The target was a CRISPR-associated protein from Bacteroidota.

Target sequence: MLLNLSNHPSSSWPESQVKAATHQYQTVDDLPFPQINPEWDDDQIEQLAEEYEIKIRKINPQAVHLMGEMTFTFKLVNRLKSIGIPCIASTTERIATEDSNGNKTSVFQFVRFRTY

Starting binder: SSALSPEAFREQYKALKIVMENYAQDYEGTDAEALADFRKFLKDAFGDKLSDDQLADLENEFIILWAEVRAEALS

A model of the two together, with the target as the first chain:
């Protein structure tokens, strides 16, 4: 089971991303990404990362898909790696297109998972 | 100041690079705001454990990576 800890619930993932996740991890469960107060200091973010490490260890997923606020993500990734739980991120490719009127649009396509 | 060992830094840099790439993909602010946020992140994640040279190197890597990702997104 892949645990999705990001602001993008797995129900919103493109089909290619869902297929990649289920091929490797069989299922995907969501854990909502916490709201990170911009007023918090380093100790408060670290404490939240510790709380999530404890939660995730009890869930015991095969891996955690982790994307969000930079400081929390980095701290939690380091904690999970230290207890042997792999963390991954998804990458996307921006496909710029131009319609007949010269308007530029973009579509984001899932490319792959990367390991932290 | 006491800098991280080369091995410890290399391991943390792998995760840091992915965090930077994710951040650049989704950021909606200005380049100056992004650099300011990255400096705060370094302080919060490493505190005083980075040497001045390590800080400068990370900021330069961020600027280069940021320019590459944002140029592709703005094309």
């Amino acid at each position: 089971m892949l645990l999705n800890l990001s602001n993008h619930p797995s129900s919103s993932w493109p089909e290619s991303q869902v297929k990649a996740a289920t091929h490797q991890y069989q299922t995907v469960d969501d854990l909502p990404f916490p709201q990170i107060n911009p007023e918090w200091d380093d100790d408060q973010i670290e404490q939240l990362a510790e709380e999530y490490e404890i939660k995730i260890r009890k869930i015991n997923p095969q891996a955690v898909h982790l994307m969000g606020e930079m400081t929390f993500t980095f701290k939690l990734v380091n904690r999970l790696k230290s207890i042997g739980i792999p963390c991954i991120a998804s990458t996307t490719e921006r496909i710029a297109t131009e319609d007949s009127n010269g308007n530029k649009t973009s579509v984001f396509q899932f490319v792959r998972f990367r390991t932290y | 100041s006491s800098a991280l060992s080369p091995e410890a830094f290399r391991e943390q840099y792998k995760a840091l690079k992915i965090v930077m790439e994710n951040y650049a993909q989704d950021y909606e602010g200005t380049d100056a705001e992004a650099l300011a946020d990255f400096r705060k992140f370094l302080k919060d994640a490493f505190g005083d454990k980075l040497s001045d040279d390590q800080l400068a190197d990370l900021e330069n890597e961020f600027i280069i990576l940021w320019a590459e990702v944002r140029a592709e997104a703005l094309s």

All structures and binding outcomes here are predictions from a modeled interface, not measurements.

The first design carried F41T and F46A in binder helix 2. F41 had rested against target M70, T71 and F74, and F46 against F74. Following these edits, the complex showed impaired predicted binding relative to the starting binder, which remained the incumbent. The variant could not be placed reliably on the target. Removing both rings probably stripped too much nonpolar cover from around F74.

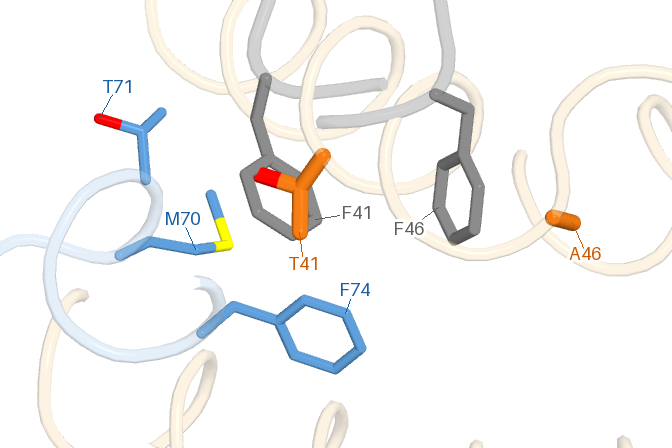
F41T and F46A beside target M70, T71 and F74, with old side chains in gray, new ones in orange and target residues in blue. Dashes in these pictures mark polar contacts in a single prediction; some don't hold up in repeat predictions, and the text doesn't count them.

The second design made the edit L16F in helix 1, where the leucine had touched target F74. The binder bearing L16F was predicted to stick worse than the incumbent. No dependable pose emerged, but a rigid ring may have been too bulky for the space the leucine filled.

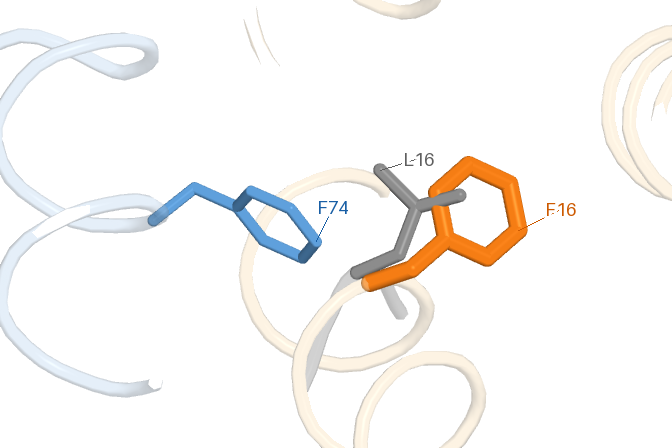
L16F beside target F74.

The third design combined K14N in helix 1 with F41N and A45E in helix 2. K14 had lain against target Y116, F41 against M70, T71 and F74, and A45 against F74. In this binder, the edits reduced predicted binding. The placement was uncertain, and although losing the F41 ring was a plausible cause, the edits could not be judged separately.

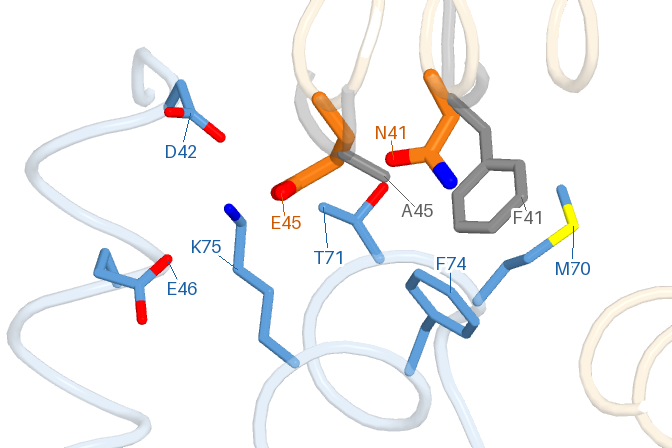
A45E and F41N, laid onto the earlier pose, with target D42, E46, M70, T71, F74 and K75.

The fourth design paired A45Q with F46L, at neighboring helix 2 positions that had both contacted target F74. Introduced into this binder, the pair was a large improvement for predicted binding, and the design became the incumbent. Q45 stayed against F74 and formed hydrogen bonds to target D42 and K75, while L46 preserved its own F74 contact. Elsewhere, binder Q12 gained a hydrogen bond to target N78 and the backbone of binder S75 gained one to target R94, while binder N22 lost its bond to target Y116. Glutamine probably suited the site because its methylenes could lie along the ring while its amide reached the charged rim, though neither edit was tested alone.

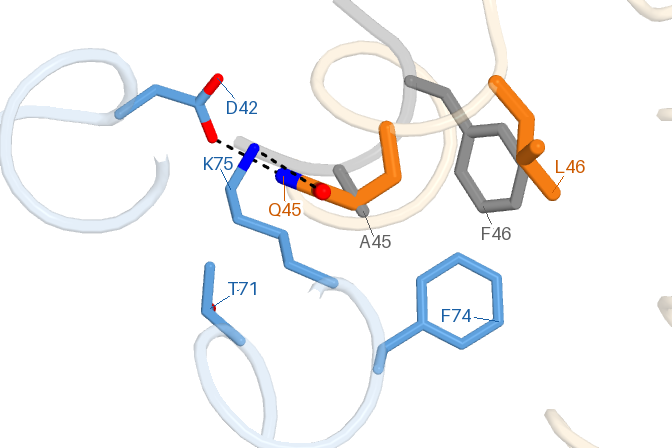
A45Q and F46L with target D42, T71, F74 and K75.

The fifth design added K14A, N22R and Y23F, all in helix 1. K14 had contacted target Y116, N22 had only grazed M67 and Y116, and Y23 had leaned on M70. Following these edits, the modeled complex showed severely impaired binding. With no trustworthy pose, the loss could not be traced to the shortened lysine, the added arginine or the missing hydroxyl.

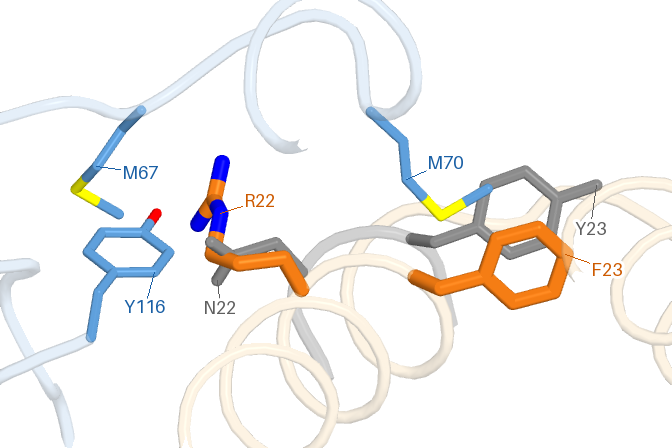
N22R and Y23F with target M67, M70 and Y116.

The sixth design made the edit L46Q, replacing the helix 2 leucine that sat against target F74. The binder bearing it was expected to stick far worse than the incumbent, and its position on the target was unresolved. Glutamine is close to leucine in size, so the likely problem was a polar amide where F74 needed a hydrophobic partner.

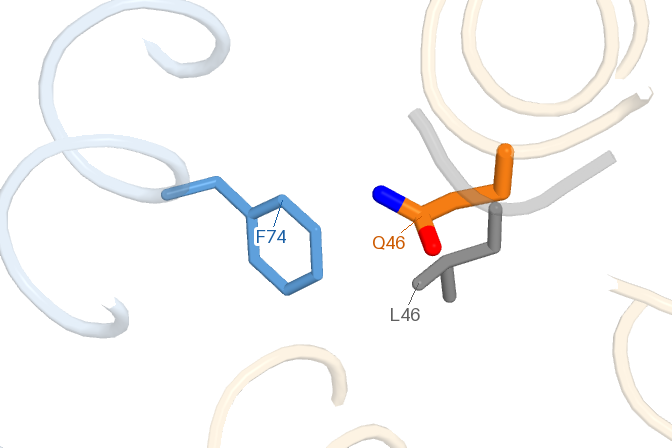
L46Q beside target F74.

The seventh design carried K14A alone, trimming the helix 1 lysine that lay along target Y116. In this binder, K14A sharply reduced predicted binding. The alanine made no lasting target contact, and the salt bridge from binder E11 to target K81 also disappeared. Position 14 apparently needed enough length to reach Y116, and this edit might have accounted for much of the fifth design's loss.

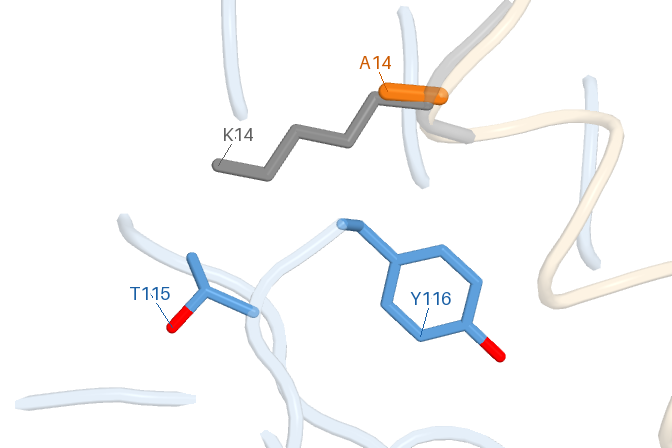
K14A with target T115 and Y116.

The eighth design made the edit L65I in helix 3, at a residue with no persistent target contact. Introduced into this binder, L65I was a large gain for computed binding and was carried forward. The isoleucine did not engage the target either, but binder Q12 now rested on target F74, and the backbone of binder A73 hydrogen-bonded to target R94. Direct contacts did not explain the gain; the β-branched side chain may have adjusted how the binder's helices sat together.

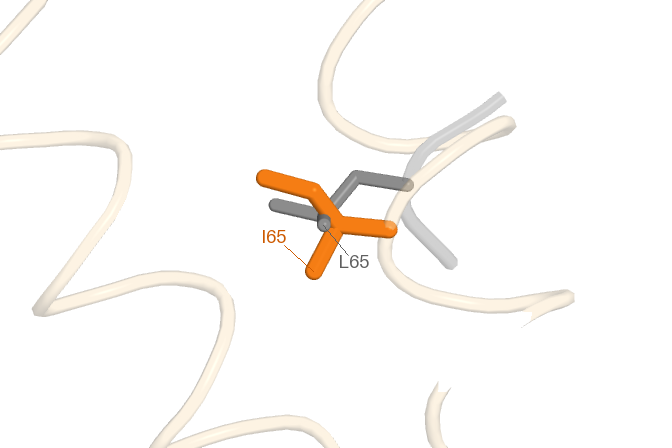
L65I, with no target residue near enough to be drawn.

The ninth design combined Y23W in helix 1 with A73G in helix 3. Y23 had touched target M70, and the A73 backbone had bonded to target R94. Following the pair, the complex showed weaker predicted binding. W23 still met M70, but G73 only brushed R94, and the backbone bond from binder S75 to R94 was lost. Glycine may have loosened the end of the helix, although the tryptophan could also have contributed.

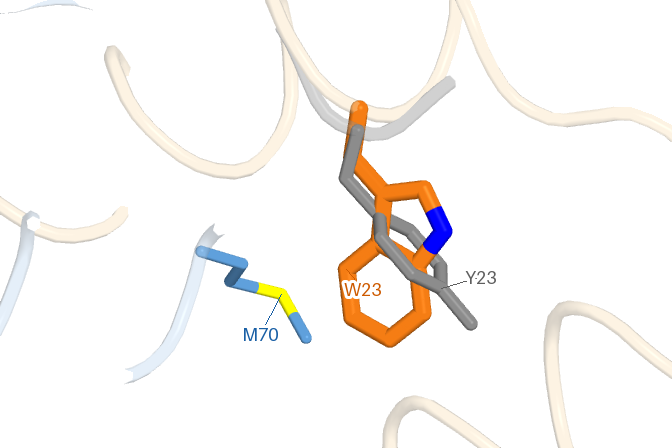
Y23W beside target M70.

The tenth design made the edit Q45L in helix 2, where the glutamine had contacted target F74 and hydrogen-bonded to D42 and K75. The binder bearing Q45L was predicted to stick far worse than the incumbent. Leucine lay against F74 and K75 but could not supply the hydrogen bonds. The backbone bonds from binder A73 and S75 to target R94 also vanished, while binder N22 regained its contact with target M67 and its bond to Y116. The result suggested that nonpolar contact was no substitute for the amide at this charged edge.

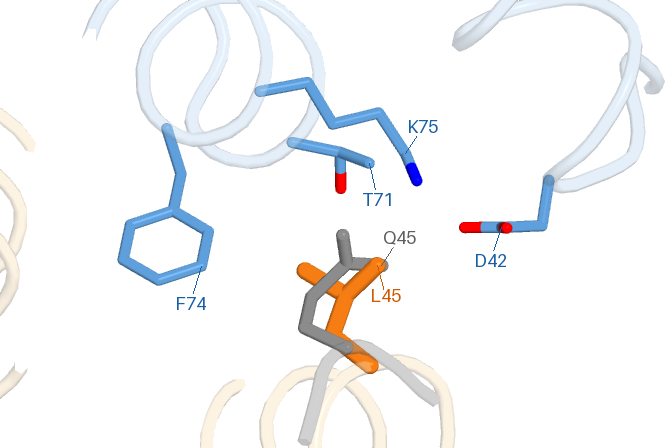
Q45L with target D42, T71, F74 and K75.

The eleventh design carried Q12Y and K14W in helix 1 and E72N in helix 3. Q12 had touched target F74 and bonded to N78, K14 had contacted Y116, and E72 had skimmed target E93 and R94. In this binder, the edits greatly reduced predicted binding. No reliable arrangement was found. The new aromatic rings may have crowded the face of helix 1, but no edit was isolated.

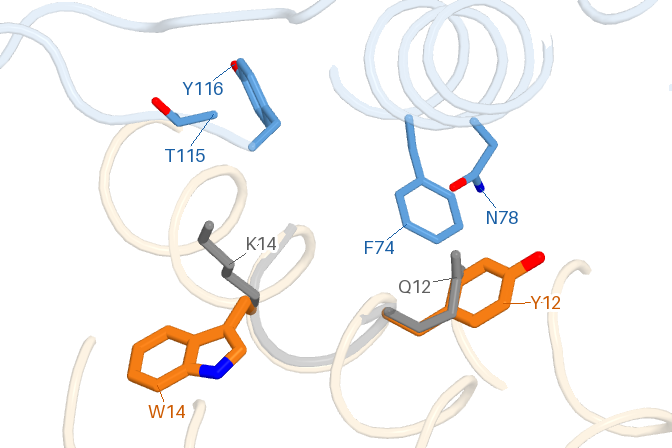
Q12Y and K14W, laid onto the earlier pose, with target F74, N78, T115 and Y116.

The twelfth design paired Y23F with Q45M. Binder Y23 had rested on target M70, and Q45 had linked target D42 and K75 while touching F74. Introduced together, the edits were a setback for predicted binding. F23 kept the M70 contact and M45 lay against target T71, F74 and K75, but the glutamine's hydrogen bonds were gone, as was the bond from the binder A73 backbone to target R94. As with Q45L, losing the amide was a likely cost, though the tyrosine hydroxyl may also have mattered.

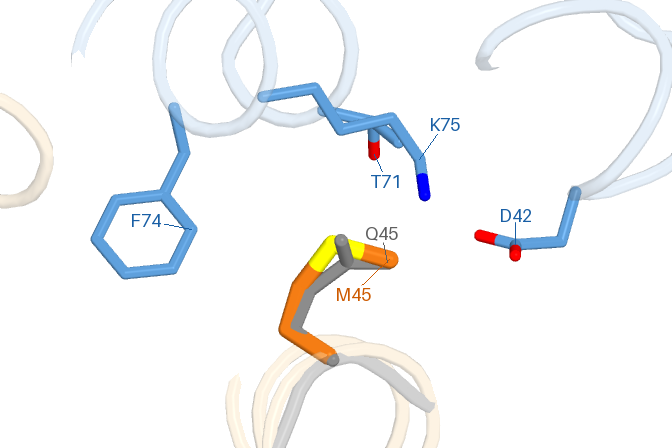
Q45M with target D42, T71, F74 and K75.

The thirteenth design combined F38A in helix 2 with A73N and L74V in helix 3. Binder F38 and L74 had made only glancing contact with target M70 and R94, respectively, and the A73 backbone had bonded to R94. Following these edits, the complex showed greatly impaired computed binding. Those contacts all survived, and binder N22 picked up contact with target M67 and a bond to Y116, but binder S75 lost its backbone bond to R94. Such small shifts hardly explained the drop; removing F38 may have weakened the binder's own core.

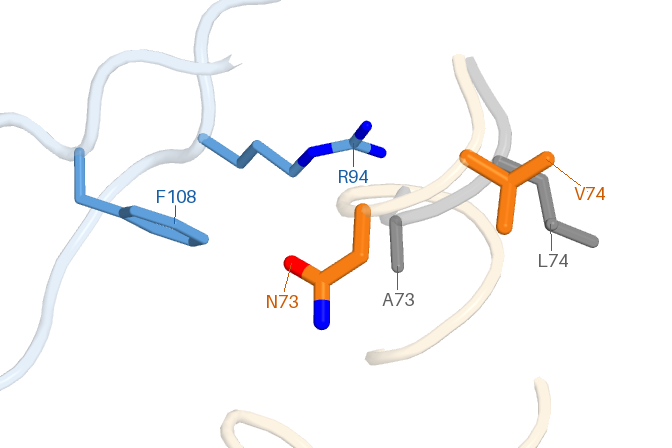
A73N and L74V with target R94 and F108.

The fourteenth design carried L16M and Y23W in helix 1, where L16 had met target F74 and Y23 had met M70. The binder bearing both was expected to stick worse than the incumbent. Each new side chain kept the same partner, but binder Q12 came away from F74. The altered shapes may have nudged helix 1 without adding anything useful.

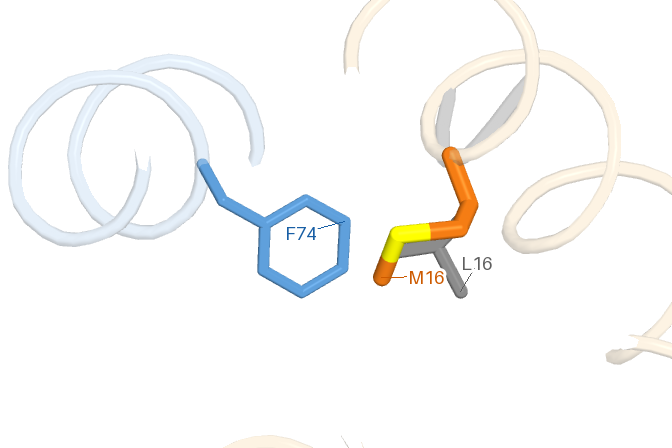
L16M beside target F74.

The fifteenth design paired L16H with Y23W, again replacing the binder residues that touched target F74 and M70. In this binder, the pair cut predicted binding steeply, and no credible pose remained. Since it differed from the previous design only at position 16, polar histidine appeared to be a poorer neighbor for F74 than methionine.

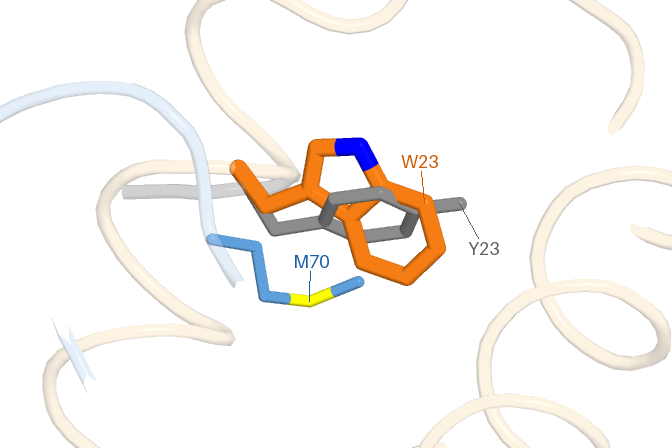
Y23W, laid onto the earlier pose, beside target M70.

The sixteenth design combined K14Q, A15I and V19L in helix 1. In the incumbent, K14 and A15 had contacted target Y116, and V19 had contacted M70 and F74. Introduced into this binder, the edits were an improvement for predicted binding and were kept. Q14 stayed against Y116 and hydrogen-bonded to the backbone of target T115 and Y116. I15 reached target F74, V77, K81 and Y116, while L19 met M70, T73, F74 and Y116. The larger aliphatic side chains probably filled the space between the target helix and Y116, with glutamine retaining the reach that alanine had lacked, but the credit belonged to the set.

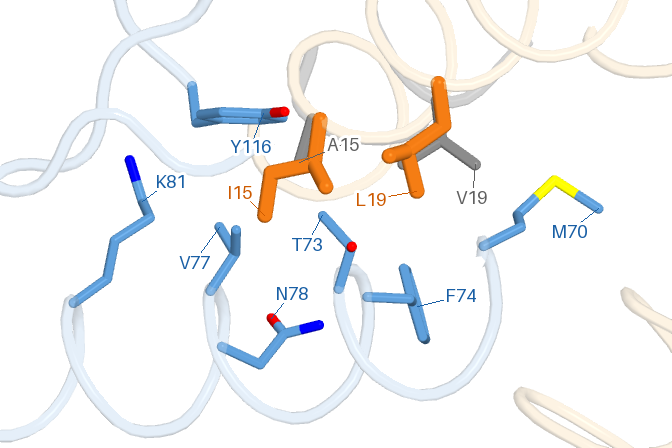
A15I and V19L with target M70, T73, F74, V77, N78, K81 and Y116.

That design was the best overall. It carried K14Q, A15I, V19L, A45Q, F46L and L65I, had a confidently modeled interface, and was predicted to bind far better than the starting binder.

Final binder: SSALSPEAFREQYQILKILMENYAQDYEGTDAEALADFRKFLKDQLGDKLSDDQLADLENEFIIIWAEVRAEALS

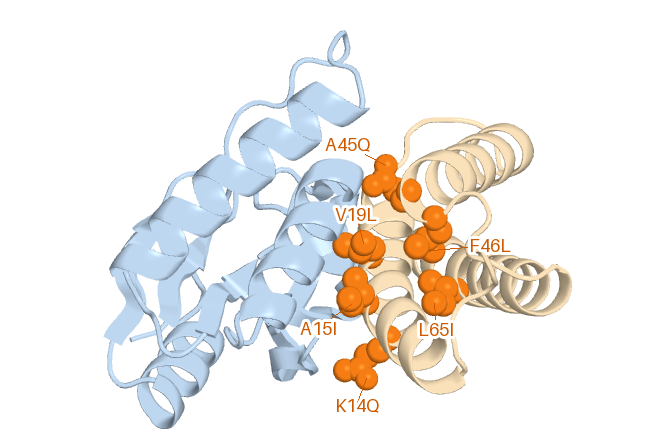
The whole final complex, with the target in pale blue, the binder in pale orange and side chains that differ from the start as orange spheres.

The predictions favored a binder that covered target F74 and the nearby M70, V77 and Y116 with hydrophobic side chains. Binder I15, L16, L19, F41 and L46 surrounded F74, with Y23 on M70 and I18 against target R114 and Y116. Fit seemed to matter more than bulk: larger aliphatic residues at 15 and 19 were part of a gain, whereas leucine remained the best residue tried at 16.

Around that patch, the predictions favored glutamine: at binder position 45 for target D42 and K75, at 14 for the backbone of T115 and Y116, and at 12 for N78. Binder E21 supplied a salt bridge to target R114, and the backbone of binder E72 and A73 held target R94. Away from the interface, isoleucine was preferred to leucine at binder position 65.

Single edits argued against a polar residue at binder position 46, a short one at 14, an aromatic one at 16 and a purely hydrophobic one at 45. Less firmly, because the edits came in groups, the predictions also disfavored removing the rings at 38 and 41, replacing Y23, or altering the end of helix 3.